A tyrosine on a β-strand sits at the heart of this binding site, on a PEGA domain-containing protein from Brevundimonas. The strand leads through a proline-containing loop into a helix, and an 89-residue minibinder engages all three.

Target: MIVVYDQQGRIQYTVDDPYPPELEETYSALEAEQADFNYHDEPQADVIGCYVDMVGRVVTPRPEMDVAVTGATLSNLPAGATVAVDSVFVVEDAPLAVTLEAVDAGAYSVRVSKWPYLDFETTMELTP

Starting binder: MRAQETISRVRFNEEGMSRDSFRNFMIAYPLLMAAEFRENESDEDREEAFEEHQEEMYEAIDRFFKDDGDEFEKQWRFFRDLIDRVLRR

Computed backbone of the complex, before any changes:
Amino acid sequence: MIVVYDQQGRIQYTVDDPYPPELEETYSALEAEQADFNYHDEPQADVIGCYVDMVGRVVTPRPEMDVAVTGATLSNLPAGATVAVDSVFVVEDAPLAVTLEAVDAGAYSVRVSKWPYLDFETTMELTP
Amino acid sequence: MRAQETISRVRFNEEGMSRDSFRNFMIAYPLLMAAEFRENESDEDREEAFEEHQEEMYEAIDRFFKDDGDEFEKQWRFFRDLIDRVLRR
């Protein structure tokens, strides 16, 4: 298959075999013209579960986060992560640990994102 | 060949694919479509396949540009011009 990816190694789409030789000619021209267009042949890739490690141009499984949850505190976060709470509010460029508060007490869906990690998701009880 | 078979060879990152990457895919789509045609396909079979490819790509363009009607029309016209050139061969 062909994998198509950007400068950060985020896979945009894949094309399974067979495909015409003209496709590679077109893609070689696009790659030479556009920094955000990269491609290569790959035996197997998961479009969402993988990324391209740009150091070696190698298709790599996205790593899992090792986030620790204690009460309303998230810790062991990747540097610069984004923390989203029920799509209600977002902490961007988060520190390595974040203590969350909510105006209304209750259970909230919390998602932590940092490229190239897989998203970490959990439910947290939050208080004012 | 049917649009569904051509589309089934392509897997999109619907969560993270950029509009620019989608446009680059549209450039490749007529080449992928042509690879599906047999040497002996009739004009009727090619016309039916052309209509199916238009329907599938219309839906794809709608998904990526639905909030921008001017951009939708530009991308749809671009795609139709591409596929017309492929089928005139």

All structures and binding effects described here are computed, not measured. Each candidate is compared with the parent sequence, the best design so far. Residues belong to the binder unless identified as the target's.

## Candidate 1: Leu32→Ala

Leu32, in the first helix, packs against target Val15. The predicted verdict on Leu32→Ala is an equivalent binder. Alanine instead meets target Pro20, Glu22 and Leu23, perhaps compensating for the lost contact. The parent sequence stays.

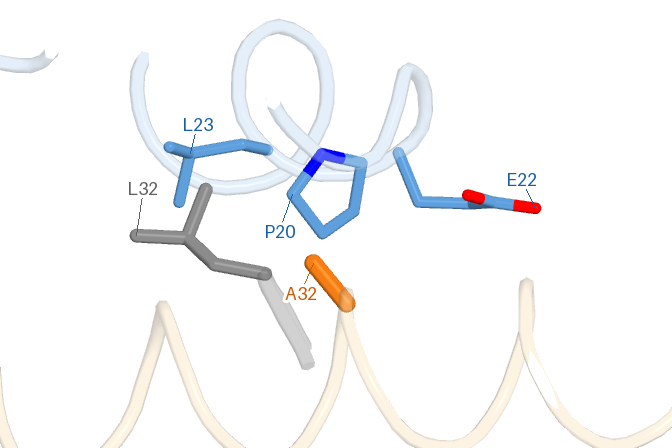
Leu32→Ala near target Pro20, Glu22 and Leu23, with the old binder laid onto the new pose (old side chain gray, new orange, target blue). These views use one predicted model apiece and draw its polar contacts as dashes; a bond that most other predictions lack is treated as absent in the text.

## Candidate 2: Asn13→Thr

Loop residue Asn13 hydrogen-bonds to the backbone of target Ile11 and Gln12, and touches target Val47. With Asn13→Thr, predicted affinity sinks far below the parent's. No reliable pose emerges; threonine's branching next to the backbone may not suit this loop.

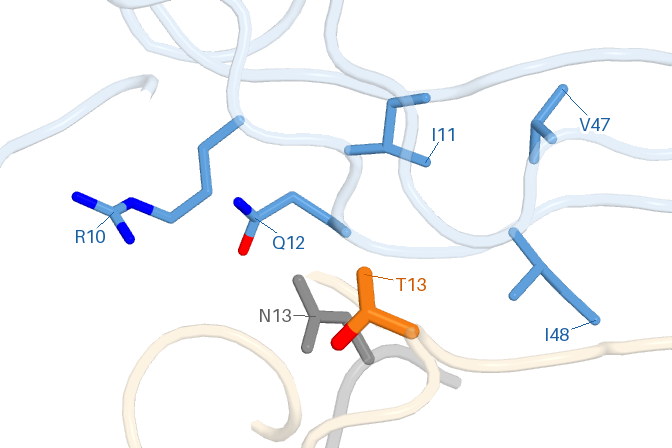
Asn13→Thr near target Ile11, Gln12 and Val47.

## Candidate 3: Ile7→Met

Ile7, in the first strand, has no lasting contact with the target. For Ile7→Met, modelled binding improves. Methionine makes none either, so the contacts do not explain the gain. This becomes the parent sequence.

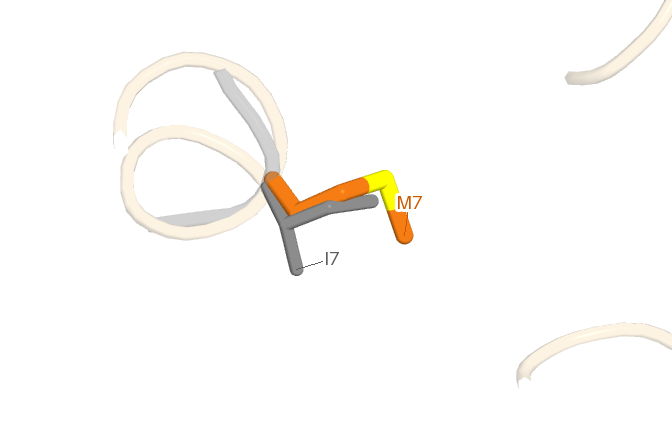
Ile7→Met, with no target residue close enough to draw.

## Candidate 4: Arg9→Ile/Met17→Thr/Ala28→Met/Leu31→Trp

In the loops, Arg9 hydrogen-bonds to target Asp16 and Pro18, while Met17 touches target Gln12 and Tyr13. Helical Ala28 and Leu31 face target Tyr27, Glu22 and Leu23. With all four mutations, binding is expected to decrease sharply. Ile9 loses the Pro18 bond, Thr17 leaves target Tyr13, and target Leu23 meets Met28 instead of position 31. No single mutation can be blamed, and none is kept.

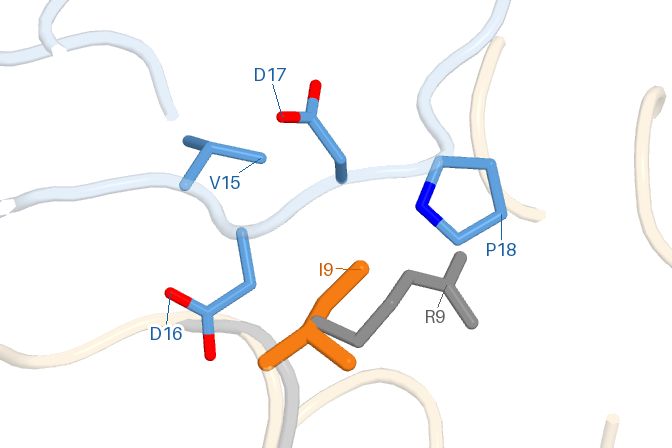
Arg9→Ile near target Asp16 and Pro18.

## Candidate 5: Ala35→Leu

Helical Ala35 touches target Pro20. In the computational screen, Ala35→Leu is predicted to strengthen binding. Leucine spans target Pro18, Tyr19 and Pro20, whose rings probably reward a longer nonpolar side chain. The mutation joins the parent sequence.

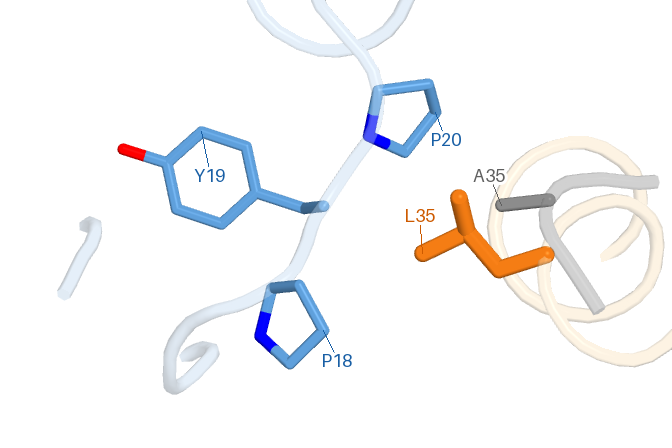
Ala35→Leu against target Pro18, Tyr19 and Pro20.

## Candidate 6: Asn24→Ser/Leu32→Gln/Tyr58→Arg/Val86→Glu

Helical Asn24 touches target Leu30 and Phe37 and hydrogen-bonds to target Gln34. Leu32 contacts target Val15, while Tyr58 and Val86, in other helices, make no steady contact. Following these mutations, the modelled complex shows impaired binding. Ser24 bonds to target Tyr13 but loses Leu30 and Gln34, and Gln32 moves from target Val15 to Pro20. Reduced nonpolar packing may contribute, and the set is dropped.

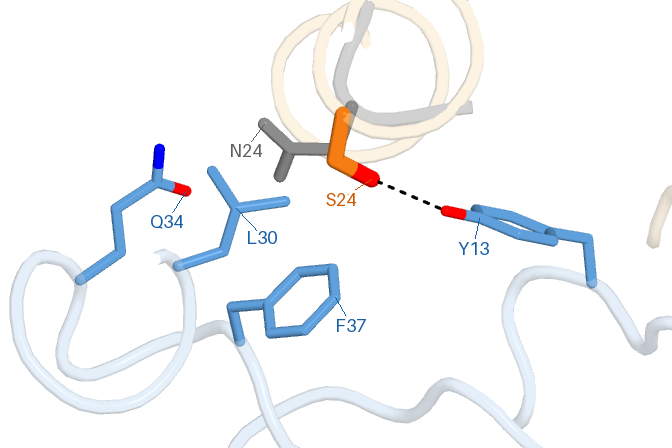
Asn24→Ser near target Tyr13, Leu30, Gln34 and Phe37.

## Candidate 7: Val10→Ile/Phe12→Leu/Gly16→Leu/Met17→Arg

Val10, in the second strand, and Met17 both pack on target Tyr13; Phe12 and loop residue Gly16 only graze the target. The predicted verdict is a severely impaired binder. Leu16 gains contact with target Arg10 and Gln12, but Arg17 disengages and Ser18 loses its hydrogen bonds to target Gln12. A disturbed loop is a plausible cause, though no mutation is isolated. The parent stands.

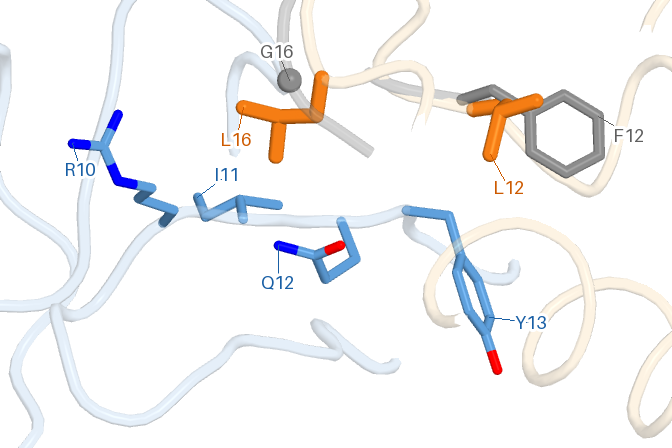
Gly16→Leu and Phe12→Leu near target Arg10, Gln12 and Tyr13.

## Candidate 8: Ser21→Tyr

Helical Ser21 hydrogen-bonds to target Gln12. The Ser21→Tyr variant's predicted affinity falls below the parent's. Tyrosine reaches target Val4, Tyr5, Asp6, Asp36 and Phe37, yet its own hydrogen bond to target Gln12 and one from Ser18 disappear. Extra surface apparently cannot replace well-placed polar partners, so serine stays.

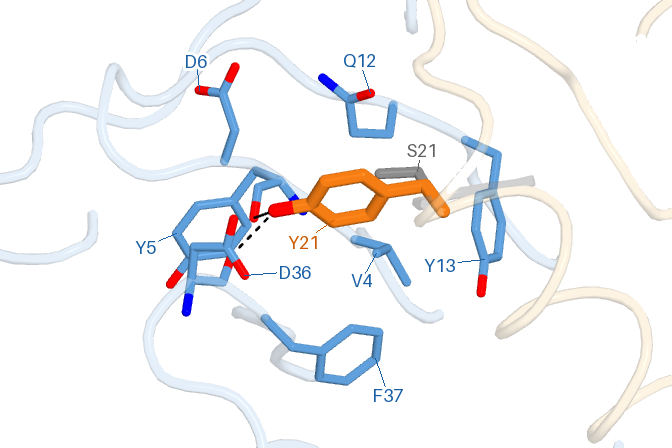
Ser21→Tyr among target Val4, Tyr5, Asp6, Gln12, Asp36 and Phe37.

## Candidate 9: Ala28→Phe

Ala28 rests against target Tyr27. For Ala28→Phe, computed binding deteriorates greatly. The ring adds contact with target Leu23, but Asn24 loses target Leu30 and Gln34, and Phe25 loses a backbone hydrogen bond to target Tyr13. Bulk here probably displaces the helix, which would also fit the earlier candidate containing Met28. Alanine stays.

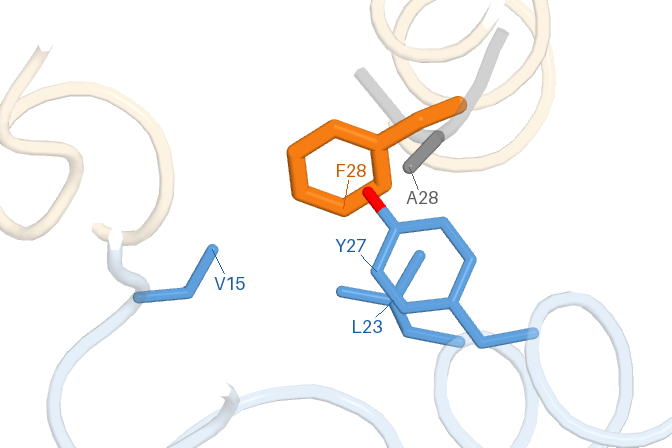
Ala28→Phe near target Leu23 and Tyr27.

## Candidate 10: Ser8→Gly/Asn13→Asp/Gly16→Val/Phe25→Met

In the loops, Ser8 has no steady contact, Asn13 bonds to target Ile11 and Gln12, and Gly16 brushes the target. Helical Phe25 packs on target Tyr13. With these mutations, binding is expected to increase. Asp13 gives up the hydrogen bonds and touches target Ile48, Met25 keeps Phe25's contacts, and Gly8 and Val16 contribute little directly. Phe12 now packs on target Tyr13, and Arg9 and Arg11 gain packing on target Pro18 and Asp16. A better-seated strand may explain the gain, but credit cannot be divided. All four enter the parent sequence.

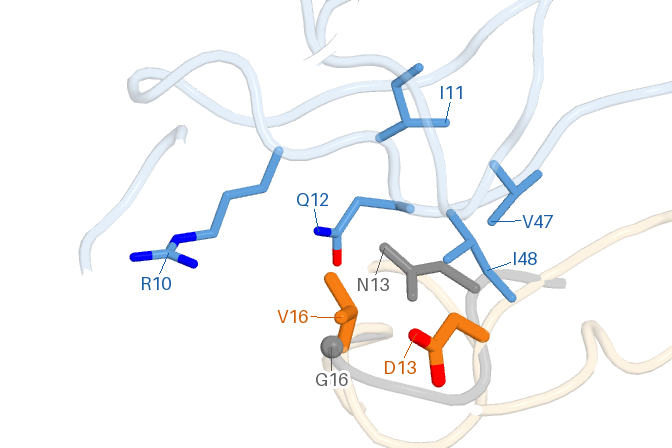
Asn13→Asp and Gly16→Val near target Arg10, Ile11, Gln12 and Ile48.

## Candidate 11: Gln4→Leu/Val10→Thr/Arg11→Ile/Arg38→Lys

Val10 touches target Tyr13, while Arg11 pairs its backbone with target Thr14 and forms a salt bridge with target Asp16. Gln4 and Arg38 are peripheral. The screen predicts much weaker binding for this combination, with no dependable pose. Removing Arg11's charge is a reasonable suspect, but it is not tested alone. The set is discarded.

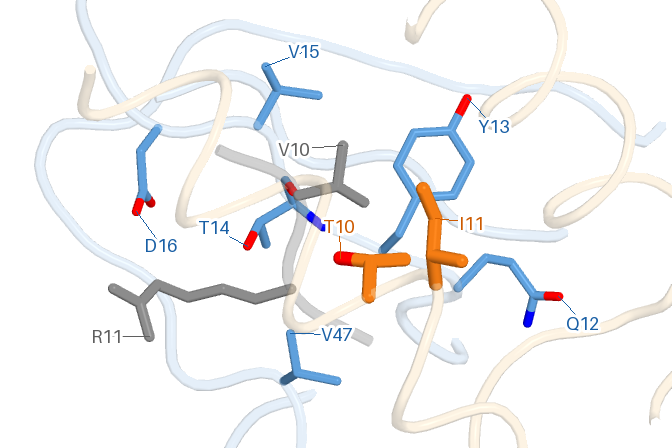
Arg11→Ile and Val10→Thr near target Tyr13, Thr14 and Asp16, with the variant laid onto the earlier design's pose.

## Candidate 12: Leu32→Gln

Leu32 now packs against target Val15 and Tyr19. Following Leu32→Gln alone, the modelled complex binds far more weakly. Glutamine only skims target Val15 and Asp16. Since alanine was tolerated in an earlier parent, the likely problem is a polar amide in a nonpolar patch. Leucine remains.

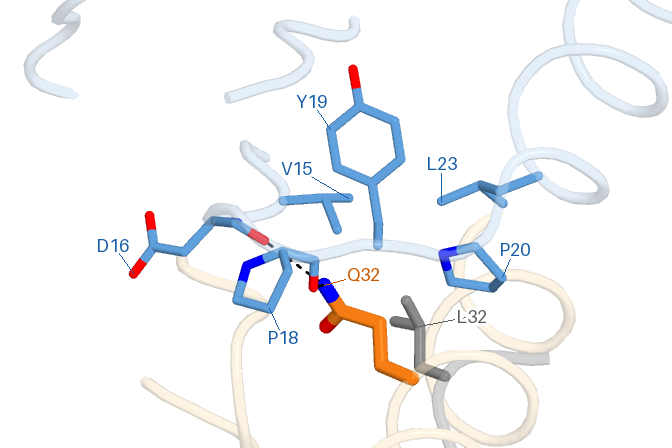
Leu32→Gln near target Val15, Asp16 and Tyr19.

## Candidate 13: Ser18→Thr

Loop residue Ser18 hydrogen-bonds to target Gln12 through both backbone and side chain. The predicted verdict on Ser18→Thr is a comparable binder. Threonine retains the hydroxyl and both bonds, which probably explains the tie. The parent is unchanged.

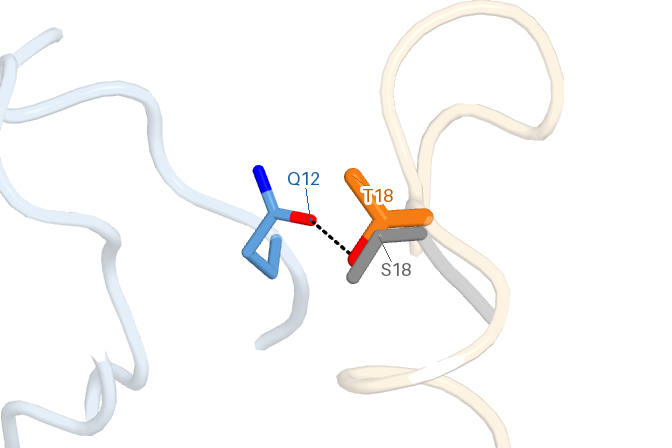
Ser18→Thr beside target Gln12.

## Candidate 14: Val10→Ala

Val10 lies against target Tyr13. The Val10→Ala variant's predicted affinity stays about level with the parent's. Alanine only brushes target Thr14 and Val15, suggesting that valine's contact is dispensable while other residues cover the tyrosine. With no gain, valine stays.

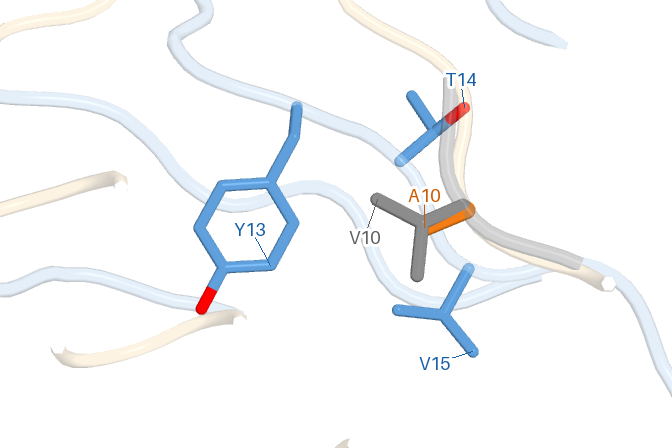
Val10→Ala near target Tyr13, Thr14 and Val15.

## Candidate 15: Leu31→Phe

Leu31 packs on target Glu22 and Leu23. For Leu31→Phe, modelled binding is essentially unchanged. Phenylalanine keeps only the Glu22 contact, while Asn24 shifts from target Leu30 and Gln34 to target Tyr13. These exchanges may balance, and leucine is retained.

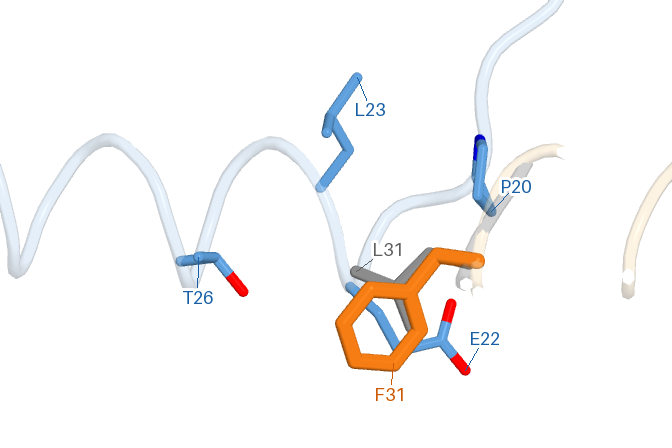
Leu31→Phe near target Glu22 and Leu23.

## Candidate 16: Phe12→Tyr

Phe12, in the second strand, packs on target Tyr13. With Phe12→Tyr, binding is expected to stay level. The ring keeps that contact, and the added hydroxyl finds no hydrogen-bond partner on the target, so it probably adds little. Phenylalanine stays.

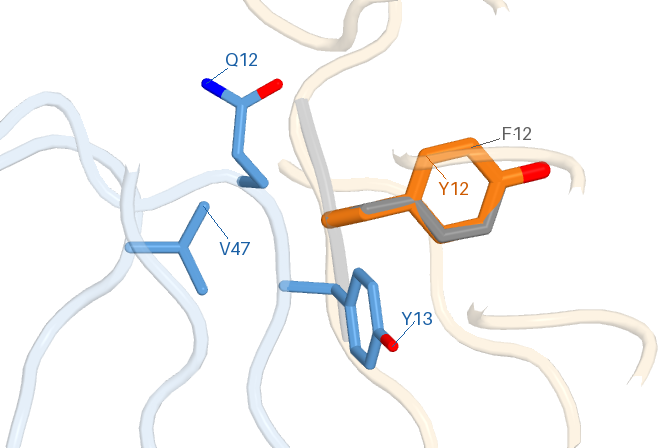
Phe12→Tyr beside target Tyr13.

## Candidate 17: Arg11→Lys

Arg11 bonds to the backbone of target Thr14, and both packs and ion-pairs with target Asp16. The screen predicts that Arg11→Lys leaves binding about the same. Lysine loses the packing but preserves the backbone bond and salt bridge, suggesting either positive side chain serves. The parent is kept.

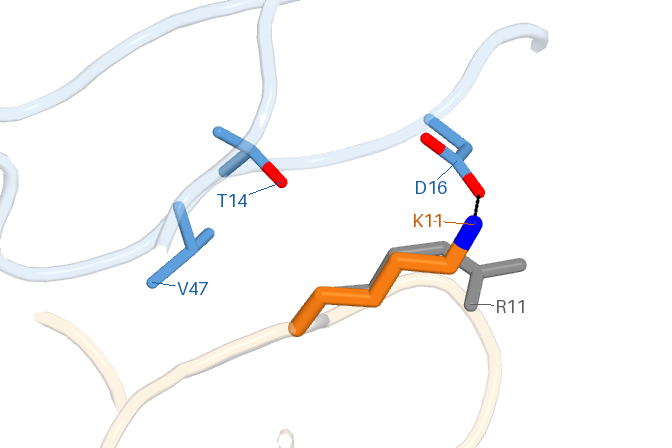
Arg11→Lys near target Thr14 and Asp16.

## The final design

The best design is candidate 10, carrying Ile7→Met/Ser8→Gly/Asn13→Asp/Gly16→Val/Phe25→Met/Ala35→Leu. It is predicted to bind far better than the starting binder, with a confidently modelled interface.

Final binder: MRAQETMGRVRFDEEVMSRDSFRNMMIAYPLLMALEFRENESDEDREEAFEEHQEEMYEAIDRFFKDDGDEFEKQWRFFRDLIDRVLRR

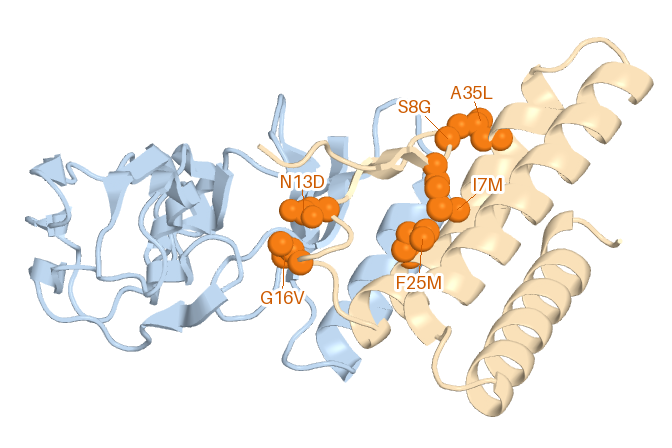
The whole final complex, with the target pale blue, the binder pale orange and side chains that differ from the start as orange spheres.

## What this target wants

Along the target's strand, the predictions favor backbone pairing from binder positions 9 and 11 to target Asp16 and Thr14, with arginine or lysine at 11 for the salt bridge. Target Gln12 suits small hydroxyl side chains: serine or threonine at 18, and serine at 21. Target Tyr13 is covered by an aromatic ring at 12 and methionines at 17 and 25, while position 10 can shrink to alanine.

Along the binder's helix, they favor alanine at 28 against target Tyr27, leucine or phenylalanine at 31, a nonpolar residue at 32, and leucine at 35 across target Pro18, Tyr19 and Pro20. Methionine at 7 is also favored, without an evident contact.

The predictions argue against threonine at 13, bulky rings at 21 or 28, and glutamine at 32. Added size appears to pay only where it reaches new surface without disrupting neighboring hydrogen bonds.